The target is the polymerase nucleotidyl transferase domain-containing protein of Rhodoplanes roseus.

Target sequence: MERCRGSTGPGGPRSDTPVVRGHWNARACRIMFQEPKIERVMSRDDIIQRIRARAEAVKAFGATALYIYGSRARGDGRTDSDLDVFVDFDPSRFSYVELVGLEDMLSRELELKVQLGTHDALHPLMKSRIEREAIRVL

Starting minibinder: SENERLEAEVMRLLREGPPPDILIKGVPELAEKIRGHPKEGEALRRMIAALESGDTNRIKDAFRFMASVAEQQ

Computed backbone of the complex, before any changes:
């Protein structure tokens, strides 16, 4: 088992990277420490997983179900696409305070611009299309 | 006063327009909390313009501004 602690350790010459039988290779170690930053568009599954990781917070805002729709739910979203979300909610616990707070929390968690609405506020002419493409997350 | 007129106009737009029920509950509560603040008039004017536009994002932003004013009190 080889660990590359690289140039961040105490001084001295660069160590070779771990190779078969323990030989250190400086070229491979440089690659490990300087791996190119990978710019990655968050996938639909990543979005769903991150929202589910915050399920208790979402429910604490008063949402009883959460759905994604639009380009990111269809899988044709761009890097700069908003995330379209709608919720069902408990009327006794949910107001515009909770709506905006939930939208802001999700935007921070996902590092995306989230457009949050309620199920009953979906545009009537688009409601059938939205419901067909929506993915229930919570 | 002018702020009283602006607040009444917000309440009129909420009553006479078809906003979602959650807007009807949240905006009046914040309007009470910001009374007397130096930025009250600006917050109310932004809410009126947003409600007249019907643009959900403008309404959310006007609500956020109103909430920020309330936190300063």
């Amino acid at each position: 088992m080889e660990r590359c602690r690289g140039s961040t350790g105490p001084g001295g010459p660069r160590s070779d990277t771990p190779v078969v039988r323990g030989h250190w290779n400086a070229r491979a170690c440089r690659i490990m420490f300087q791996e190119p930053k990978i710019e990655r568009v968050m996938s639909r599954d990543d979005i769903i997983q991150r929202i589910r990781a915050r399920a208790e917070a979402v429910k604490a805002f008063g949402a009883t179900a959460l759905y994604i729709y639009g380009s990111r739910a269809r899988g044709d979203g761009r890097t700069d696409s908003d995330l379209d979300v709608f919720v069902d909610f408990d009327p006794s616990r949910f107001s515009y305070v909770e709506l905006v707070g939930l939208e802001d929390m999700l935007s921070r968690e996902l590092e995306l611009k989230v457009q949050l609405g309620t199920h009953d506020a979906l545009h009537p002419l688009m409601k059938s299309r939205i419901e067909r493409e929506a993915i229930r997350v919570l | 006063s002018e702020n009283e007129r602006l607040e009444a106009e917000v309440m009129r737009l909420l009553r006479e327009g078809p906003p979602p029920d959650i807007l009807i509950k949240g905006v009046p509560e914040l309007a009470e909390k910001i009374r007397g603040h130096p930025k009250e008039g600006e917050a109310l004017r932004r809410m009126i313009a947003a409600l007249e536009s019907g643009d959900t994002n403008r309404i959310k932003d006007a609500f956020r501004f109103m909430a920020s004013v309330a936190e300063q009190q």

All structures, and all judgments of stronger or weaker binding, are computed rather than measured.

If the binder carried Leu23Asp+Lys60Glu, would its predicted binding get stronger?

Result: No, it is predicted to weaken greatly. In the starting binder, Leu23 in helix 2 rests against target Tyr96. Binder Lys60, in helix 4, lies along target Tyr96 and Val100, forms a salt bridge with Glu103 and hydrogen-bonds to the Leu116 backbone. The mutant has no reliable placement. Lost hydrophobic packing and repulsion from Glu103 could both contribute.

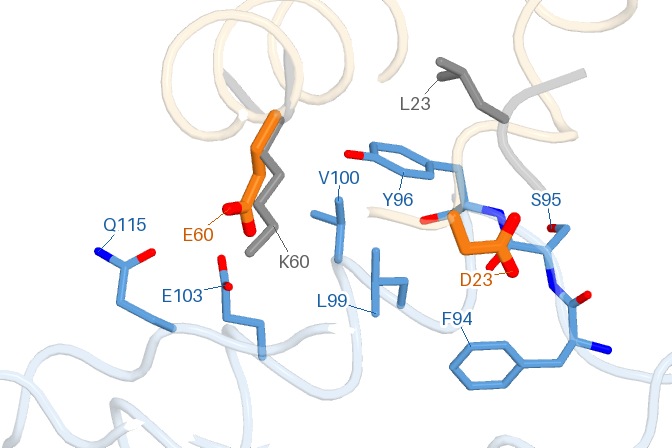
Leu23Asp+Lys60Glu laid onto the starting pose near target Tyr96, Val100 and Glu103, with old side chains gray, new ones orange and target residues blue. Each close-up shows one of several predicted models, with close polar atoms joined by dashes; the discussion ignores those that don't recur across predictions.

Does Phe63His improve or worsen predicted binding?

Result: It worsens it sharply. Binder Phe63, in helix 4, covers target Tyr96, Val97 and Val100. The mutant cannot be placed with confidence, but a smaller, more polar ring probably suits this hydrophobic patch poorly.

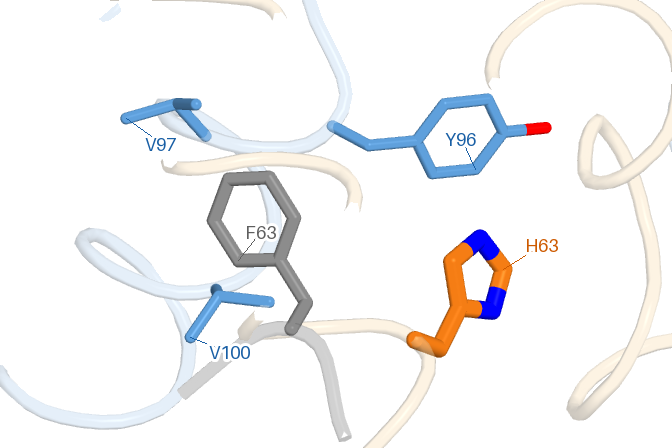
Phe63His beside target Tyr96, Val97 and Val100.

Would Ile22Phe be a step backward for this binder?

Result: Yes, predicted binding worsens. Binder Ile22, in helix 2, nestles among target Phe89, Phe94, Ser95 and Tyr96. Phenylalanine is also hydrophobic but may be too bulky here, though the mutant's position is too uncertain to confirm that.

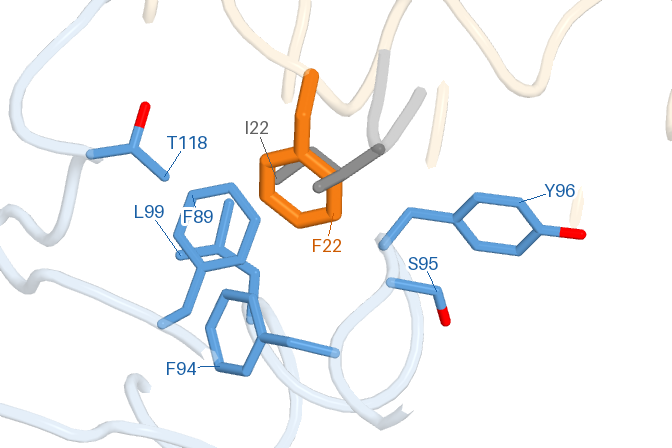
Ile22Phe among target Phe89, Phe94, Ser95 and Tyr96.

With Lys60Ser, would the binder be expected to bind more strongly?

Result: No, much more weakly. No dependable complex emerges. Serine is uncharged and probably too short to replace lysine's packing against target Tyr96 and Val100 or its pairing with Glu103. Position 60 thus suffers even without a charge reversal.

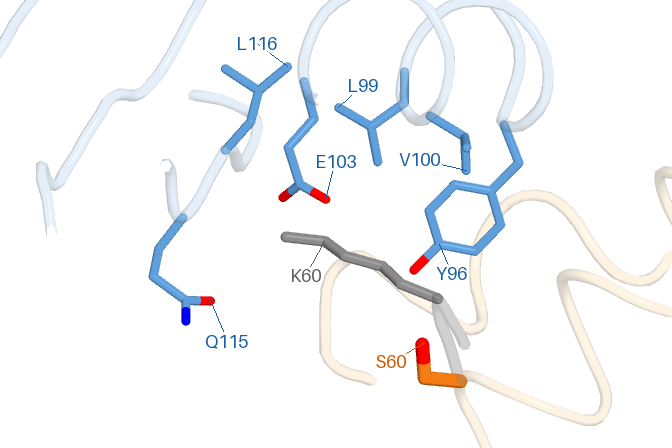
Lys60Ser near target Tyr96, Val100, Glu103 and Leu116.

Can you tell whether Arg64Lys improves or worsens computed binding?

Result: It worsens it. Binder Arg64, in helix 4, leans on target Val100 and forms salt bridges with Glu103 and Asp104. The mutant's placement is uncertain. Lysine keeps the charge, but its amino group may span two acids less readily than arginine's broad guanidinium group.

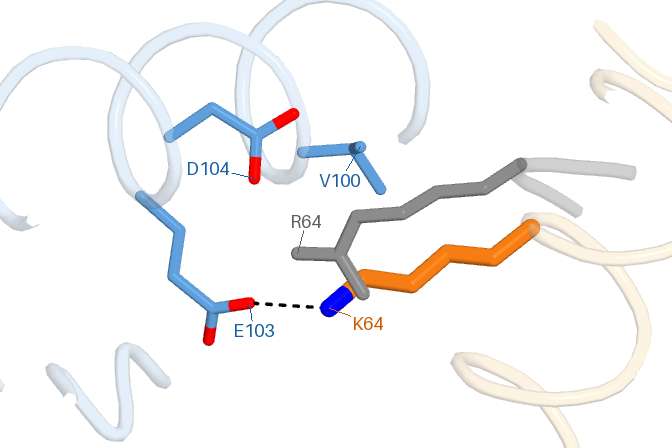
Arg64Lys near target Val100, Glu103 and Asp104.

Would Ile22Val+Pro28Ala set this binder back?

Result: No, it is a large predicted step forward, and this mutant becomes the current lead. Binder Val22 keeps the contacts with target Phe89, Phe94, Ser95 and Tyr96 and adds a backbone-to-backbone hydrogen bond with Tyr96, while binder Ile59 loses its Tyr96 contact. The smaller valine may let the backbones approach. Position 28 has no lasting target contact before or after, but removing proline could steady helix 2. Neither substitution can be credited alone.

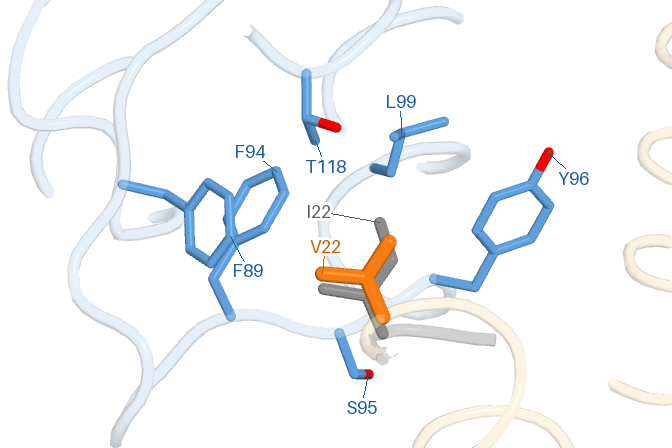
Ile22Val among target Phe89, Phe94, Ser95 and Tyr96.

If the current lead carried Phe63His, would its modelled binding get stronger?

Result: No, it would weaken greatly instead. Again no trustworthy arrangement is found. The helix 2 substitutions apparently do not relieve the need for phenylalanine against target Tyr96, Val97 and Val100.

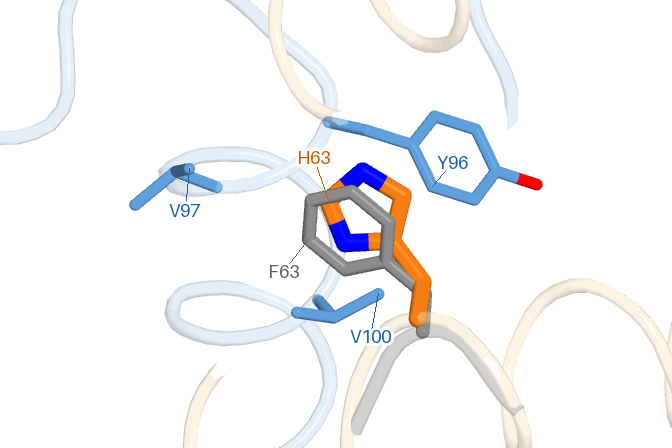
Phe63His laid onto the current lead's pose near target Tyr96, Val97 and Val100.

Is Glu29Gln+Phe63Ala predicted to improve or worsen binding?

Result: To worsen it considerably. Binder Glu29, in helix 2, only grazes target Ser95 and Val97, and glutamine removes its charge. Alanine at 63 removes the whole ring from the hydrophobic patch. That seems the likelier cause, but the substitutions come together and leave no reliable structure.

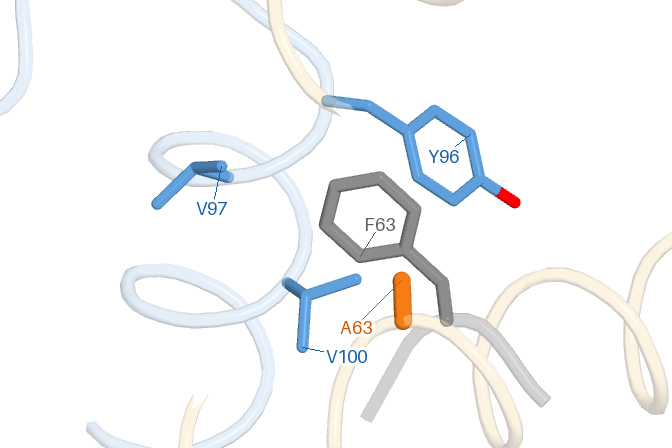
Phe63Ala beside target Tyr96, Val97 and Val100.

Would Val22Ala be a step backward?

Result: Yes, predicted binding worsens. Binder Ala22 retains the backbone hydrogen bond to target Tyr96 but no longer reaches Phe89. Elsewhere, binder Lys60 loses its packing against target Tyr96, binder Pro20 gains contact with target Ala121, and binder Asp21 approaches the like-charged target Asp120. With phenylalanine also unfavorable, this site seems to prefer an intermediate size.

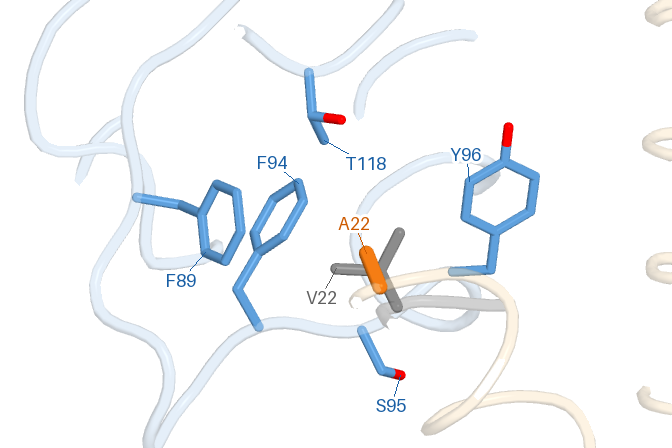
Val22Ala among target Phe89, Phe94, Ser95 and Tyr96.

Would carrying Phe63Trp strengthen the binder's predicted binding?

Result: No, it would weaken it markedly. Tryptophan still meets target Tyr96, Val97 and Val100. However, binder Val22 loses its contact with target Phe94 and its hydrogen bond to Tyr96, and binder Leu30 leaves target Val97. New contacts from binder Pro20 and Asp21 to target Ala121 and Asp120 do not compensate. The larger ring may push neighboring parts of the interface out of place.

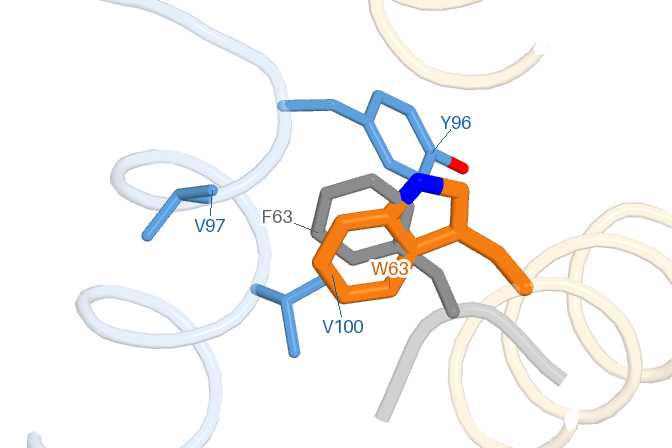
Phe63Trp beside target Tyr96, Val97 and Val100.

Does Glu29Phe+Phe63Pro help or hurt computed binding?

Result: It hurts it badly. The binder finds no convincing position. Proline removes the ring that covers target Tyr96, Val97 and Val100 and, lacking a backbone NH, may distort helix 4. Any effect of added bulk at binder position 29 cannot be separated out.

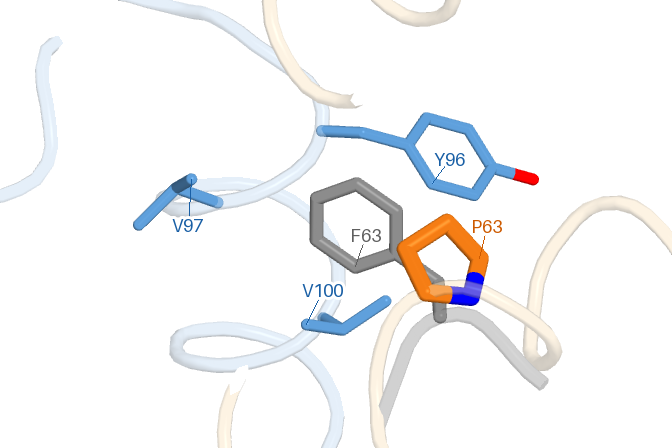
Phe63Pro laid onto the current lead's pose near target Tyr96, Val97 and Val100.

Would Pro20Met be a step backward for this binder?

Result: No, predicted binding improves, and the substitution joins the current lead. Binder Pro20, in a loop, brushes target Ala121, whereas methionine brushes Tyr96. Such faint contacts do not explain the gain, though a more flexible loop might help.

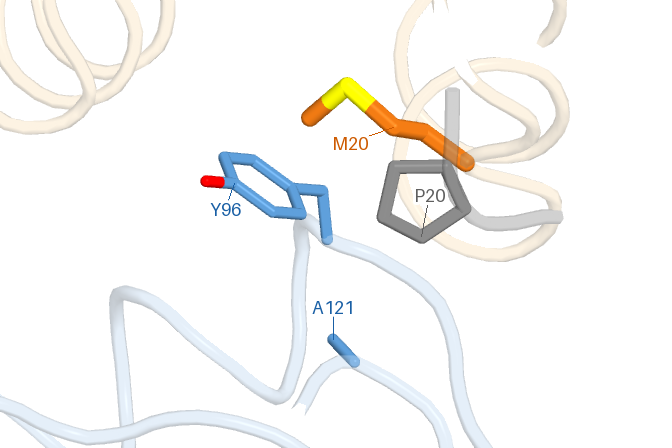
Pro20Met near target Tyr96 and Ala121.

With Met20 in place, would Phe63His make predicted binding stronger?

Result: No, far weaker. The mutant again lacks a reliable placement, suggesting that the altered loop cannot make up for a polar ring on the target's hydrophobic patch.

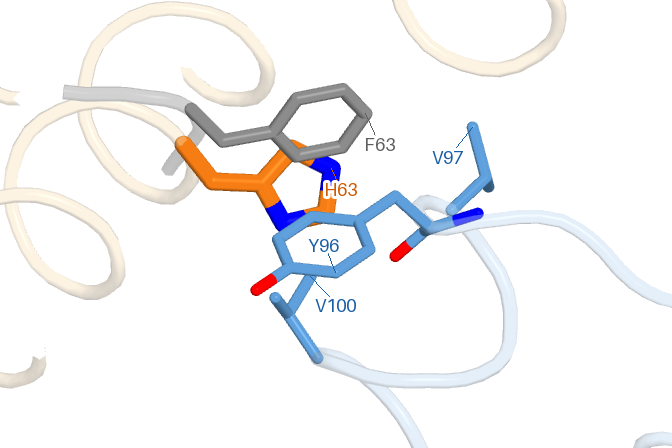
Phe63His overlaid on the current lead's pose beside target Tyr96, Val97 and Val100.

Can you tell whether Leu23Trp+Glu29His improves or worsens modelled binding?

Result: It worsens it greatly. The bound arrangement becomes uncertain. Tryptophan may crowd the space where binder Leu23 meets target Tyr96, but histidine near target Ser95 and Val97 could also contribute.

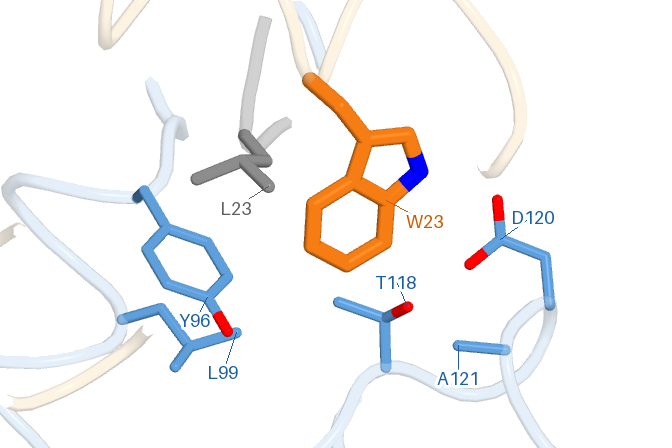
Leu23Trp laid onto the current lead's pose near target Tyr96, Leu99 and Thr118.

Would Pro19Phe+Phe63His cost the binder ground?

Result: Yes, predicted binding falls steeply. The binder sits differently, and its His63 touches target Tyr96 but neither Val97 nor Val100. Binder position 19, in the loop, has no persistent target contact with either side chain. Given its earlier results alone, histidine is the likelier cause.

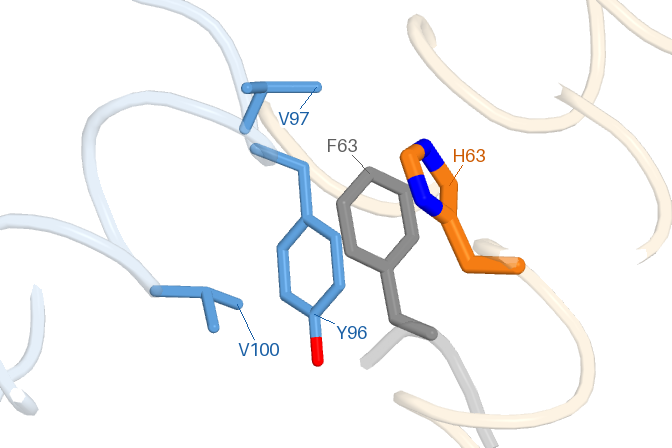
Phe63His with target Tyr96, Val97 and Val100.

If the binder carried Gly26Ala, would its computed binding get stronger?

Result: No, it would weaken greatly. Binder Gly26, in helix 2, skims target Ser95, Tyr96 and Val97, whereas alanine skims only Tyr96. Binder Val22 and Lys25 lose their hydrogen bonds to the backbones of target Tyr96 and Pro91, respectively, and binder Leu30 loses target Val97. Alanine usually favors helices, but here even a methyl group seems to wedge the surfaces apart.

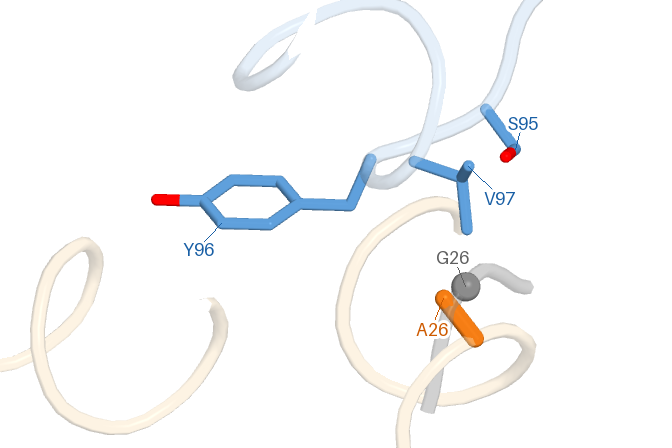
Gly26Ala near target Ser95, Tyr96 and Val97.

In the current lead, does Arg64Lys improve or worsen predicted binding?

Result: It worsens it, this time by a wide margin. Lysine keeps the contact with target Val100 and the salt bridge to Asp104, but not the bridge to Glu103. Binder Val22, Lys25 and Leu30 lose the same interactions as with Gly26Ala. Engaging both acids may help hold the whole binder in position.

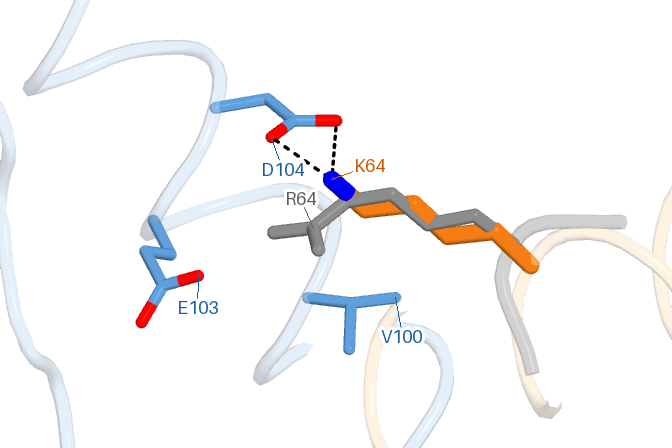
Arg64Lys beside target Val100, Glu103 and Asp104.

Would Pro19Phe alone be a step backward?

Result: No, it is a predicted step forward and is added to the current lead. Binder Phe19 makes no lasting target contact, but neighboring Met20 now settles against target Ala121, while binder Val22 loses its packing against target Tyr96 and keeps the hydrogen bond. The benefit may be indirect, through a reshaped loop. This also points to histidine as the liability in Pro19Phe+Phe63His.

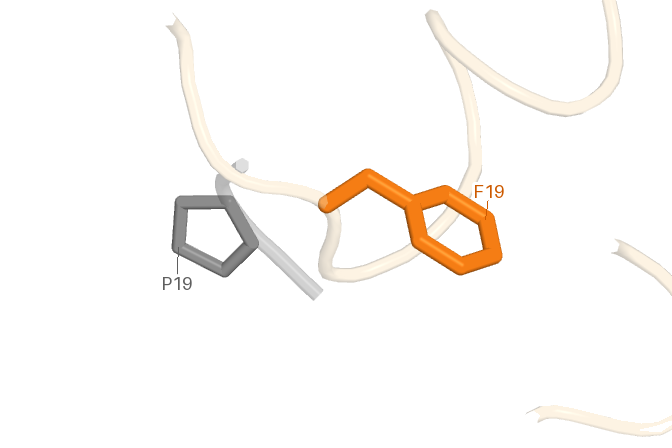
Pro19Phe, with no target residue close enough to be drawn.

Would Glu29Lys+Phe63His give the binder stronger predicted binding?

Result: No, much weaker. No credible complex emerges. The charge reversal near target Ser95 and Val97 is not tested alone, and losing binder Phe63 from the hydrophobic patch is probably enough to explain the fall.

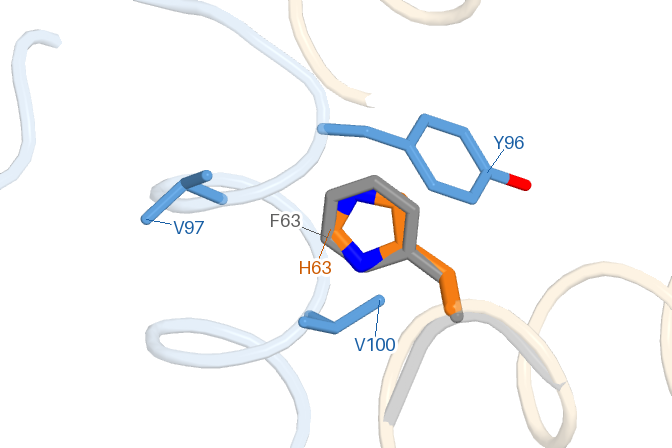
Phe63His superimposed on the current lead's pose near target Tyr96, Val97 and Val100.

The best design overall carries Pro19Phe+Pro20Met+Ile22Val+Pro28Ala. It is predicted to bind far better than the starting binder, and its interface is modelled with confidence.

Final sequence: SENERLEAEVMRLLREGPFMDVLIKGVAELAEKIRGHPKEGEALRRMIAALESGDTNRIKDAFRFMASVAEQQ

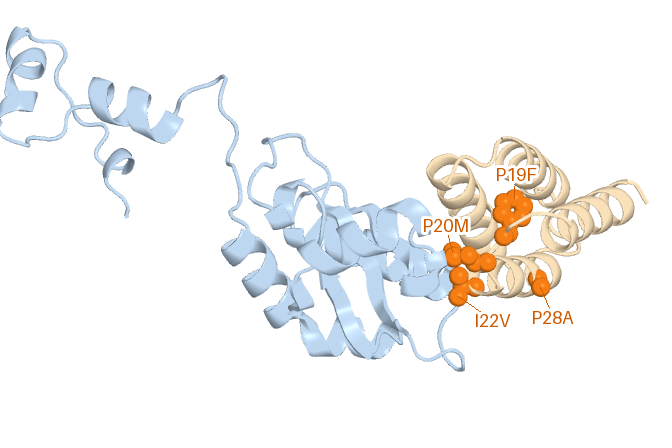
The final complex, with the target pale blue, the binder pale orange and side chains that differ from the start as orange spheres.

The predictions favor a binder that fits snugly over target Tyr96, Val97 and Val100 and offers positive charge to Glu103 and Asp104. On binder helix 4, that means phenylalanine at 63, a long, positive lysine at 60 and arginine at 64 to engage both acids. On helix 2, they favor a compact branched residue at 22 that reaches target Phe89 while allowing a backbone hydrogen bond to Tyr96, and glycine at 26 for a close approach. Binder Leu23 and Leu30 complete the hydrophobic cover. Phenylalanine and methionine are preferred to the loop prolines at 19 and 20, while Ala28 is supported only together with Val22.

The predictions argue against histidine or tryptophan at binder position 63, phenylalanine or alanine at 22, even a methyl group at 26, serine at 60 and lysine at 64. Aspartate or tryptophan at 23, glutamate at 60 and alanine or proline at 63 also look unfavorable, although each appears only alongside another substitution.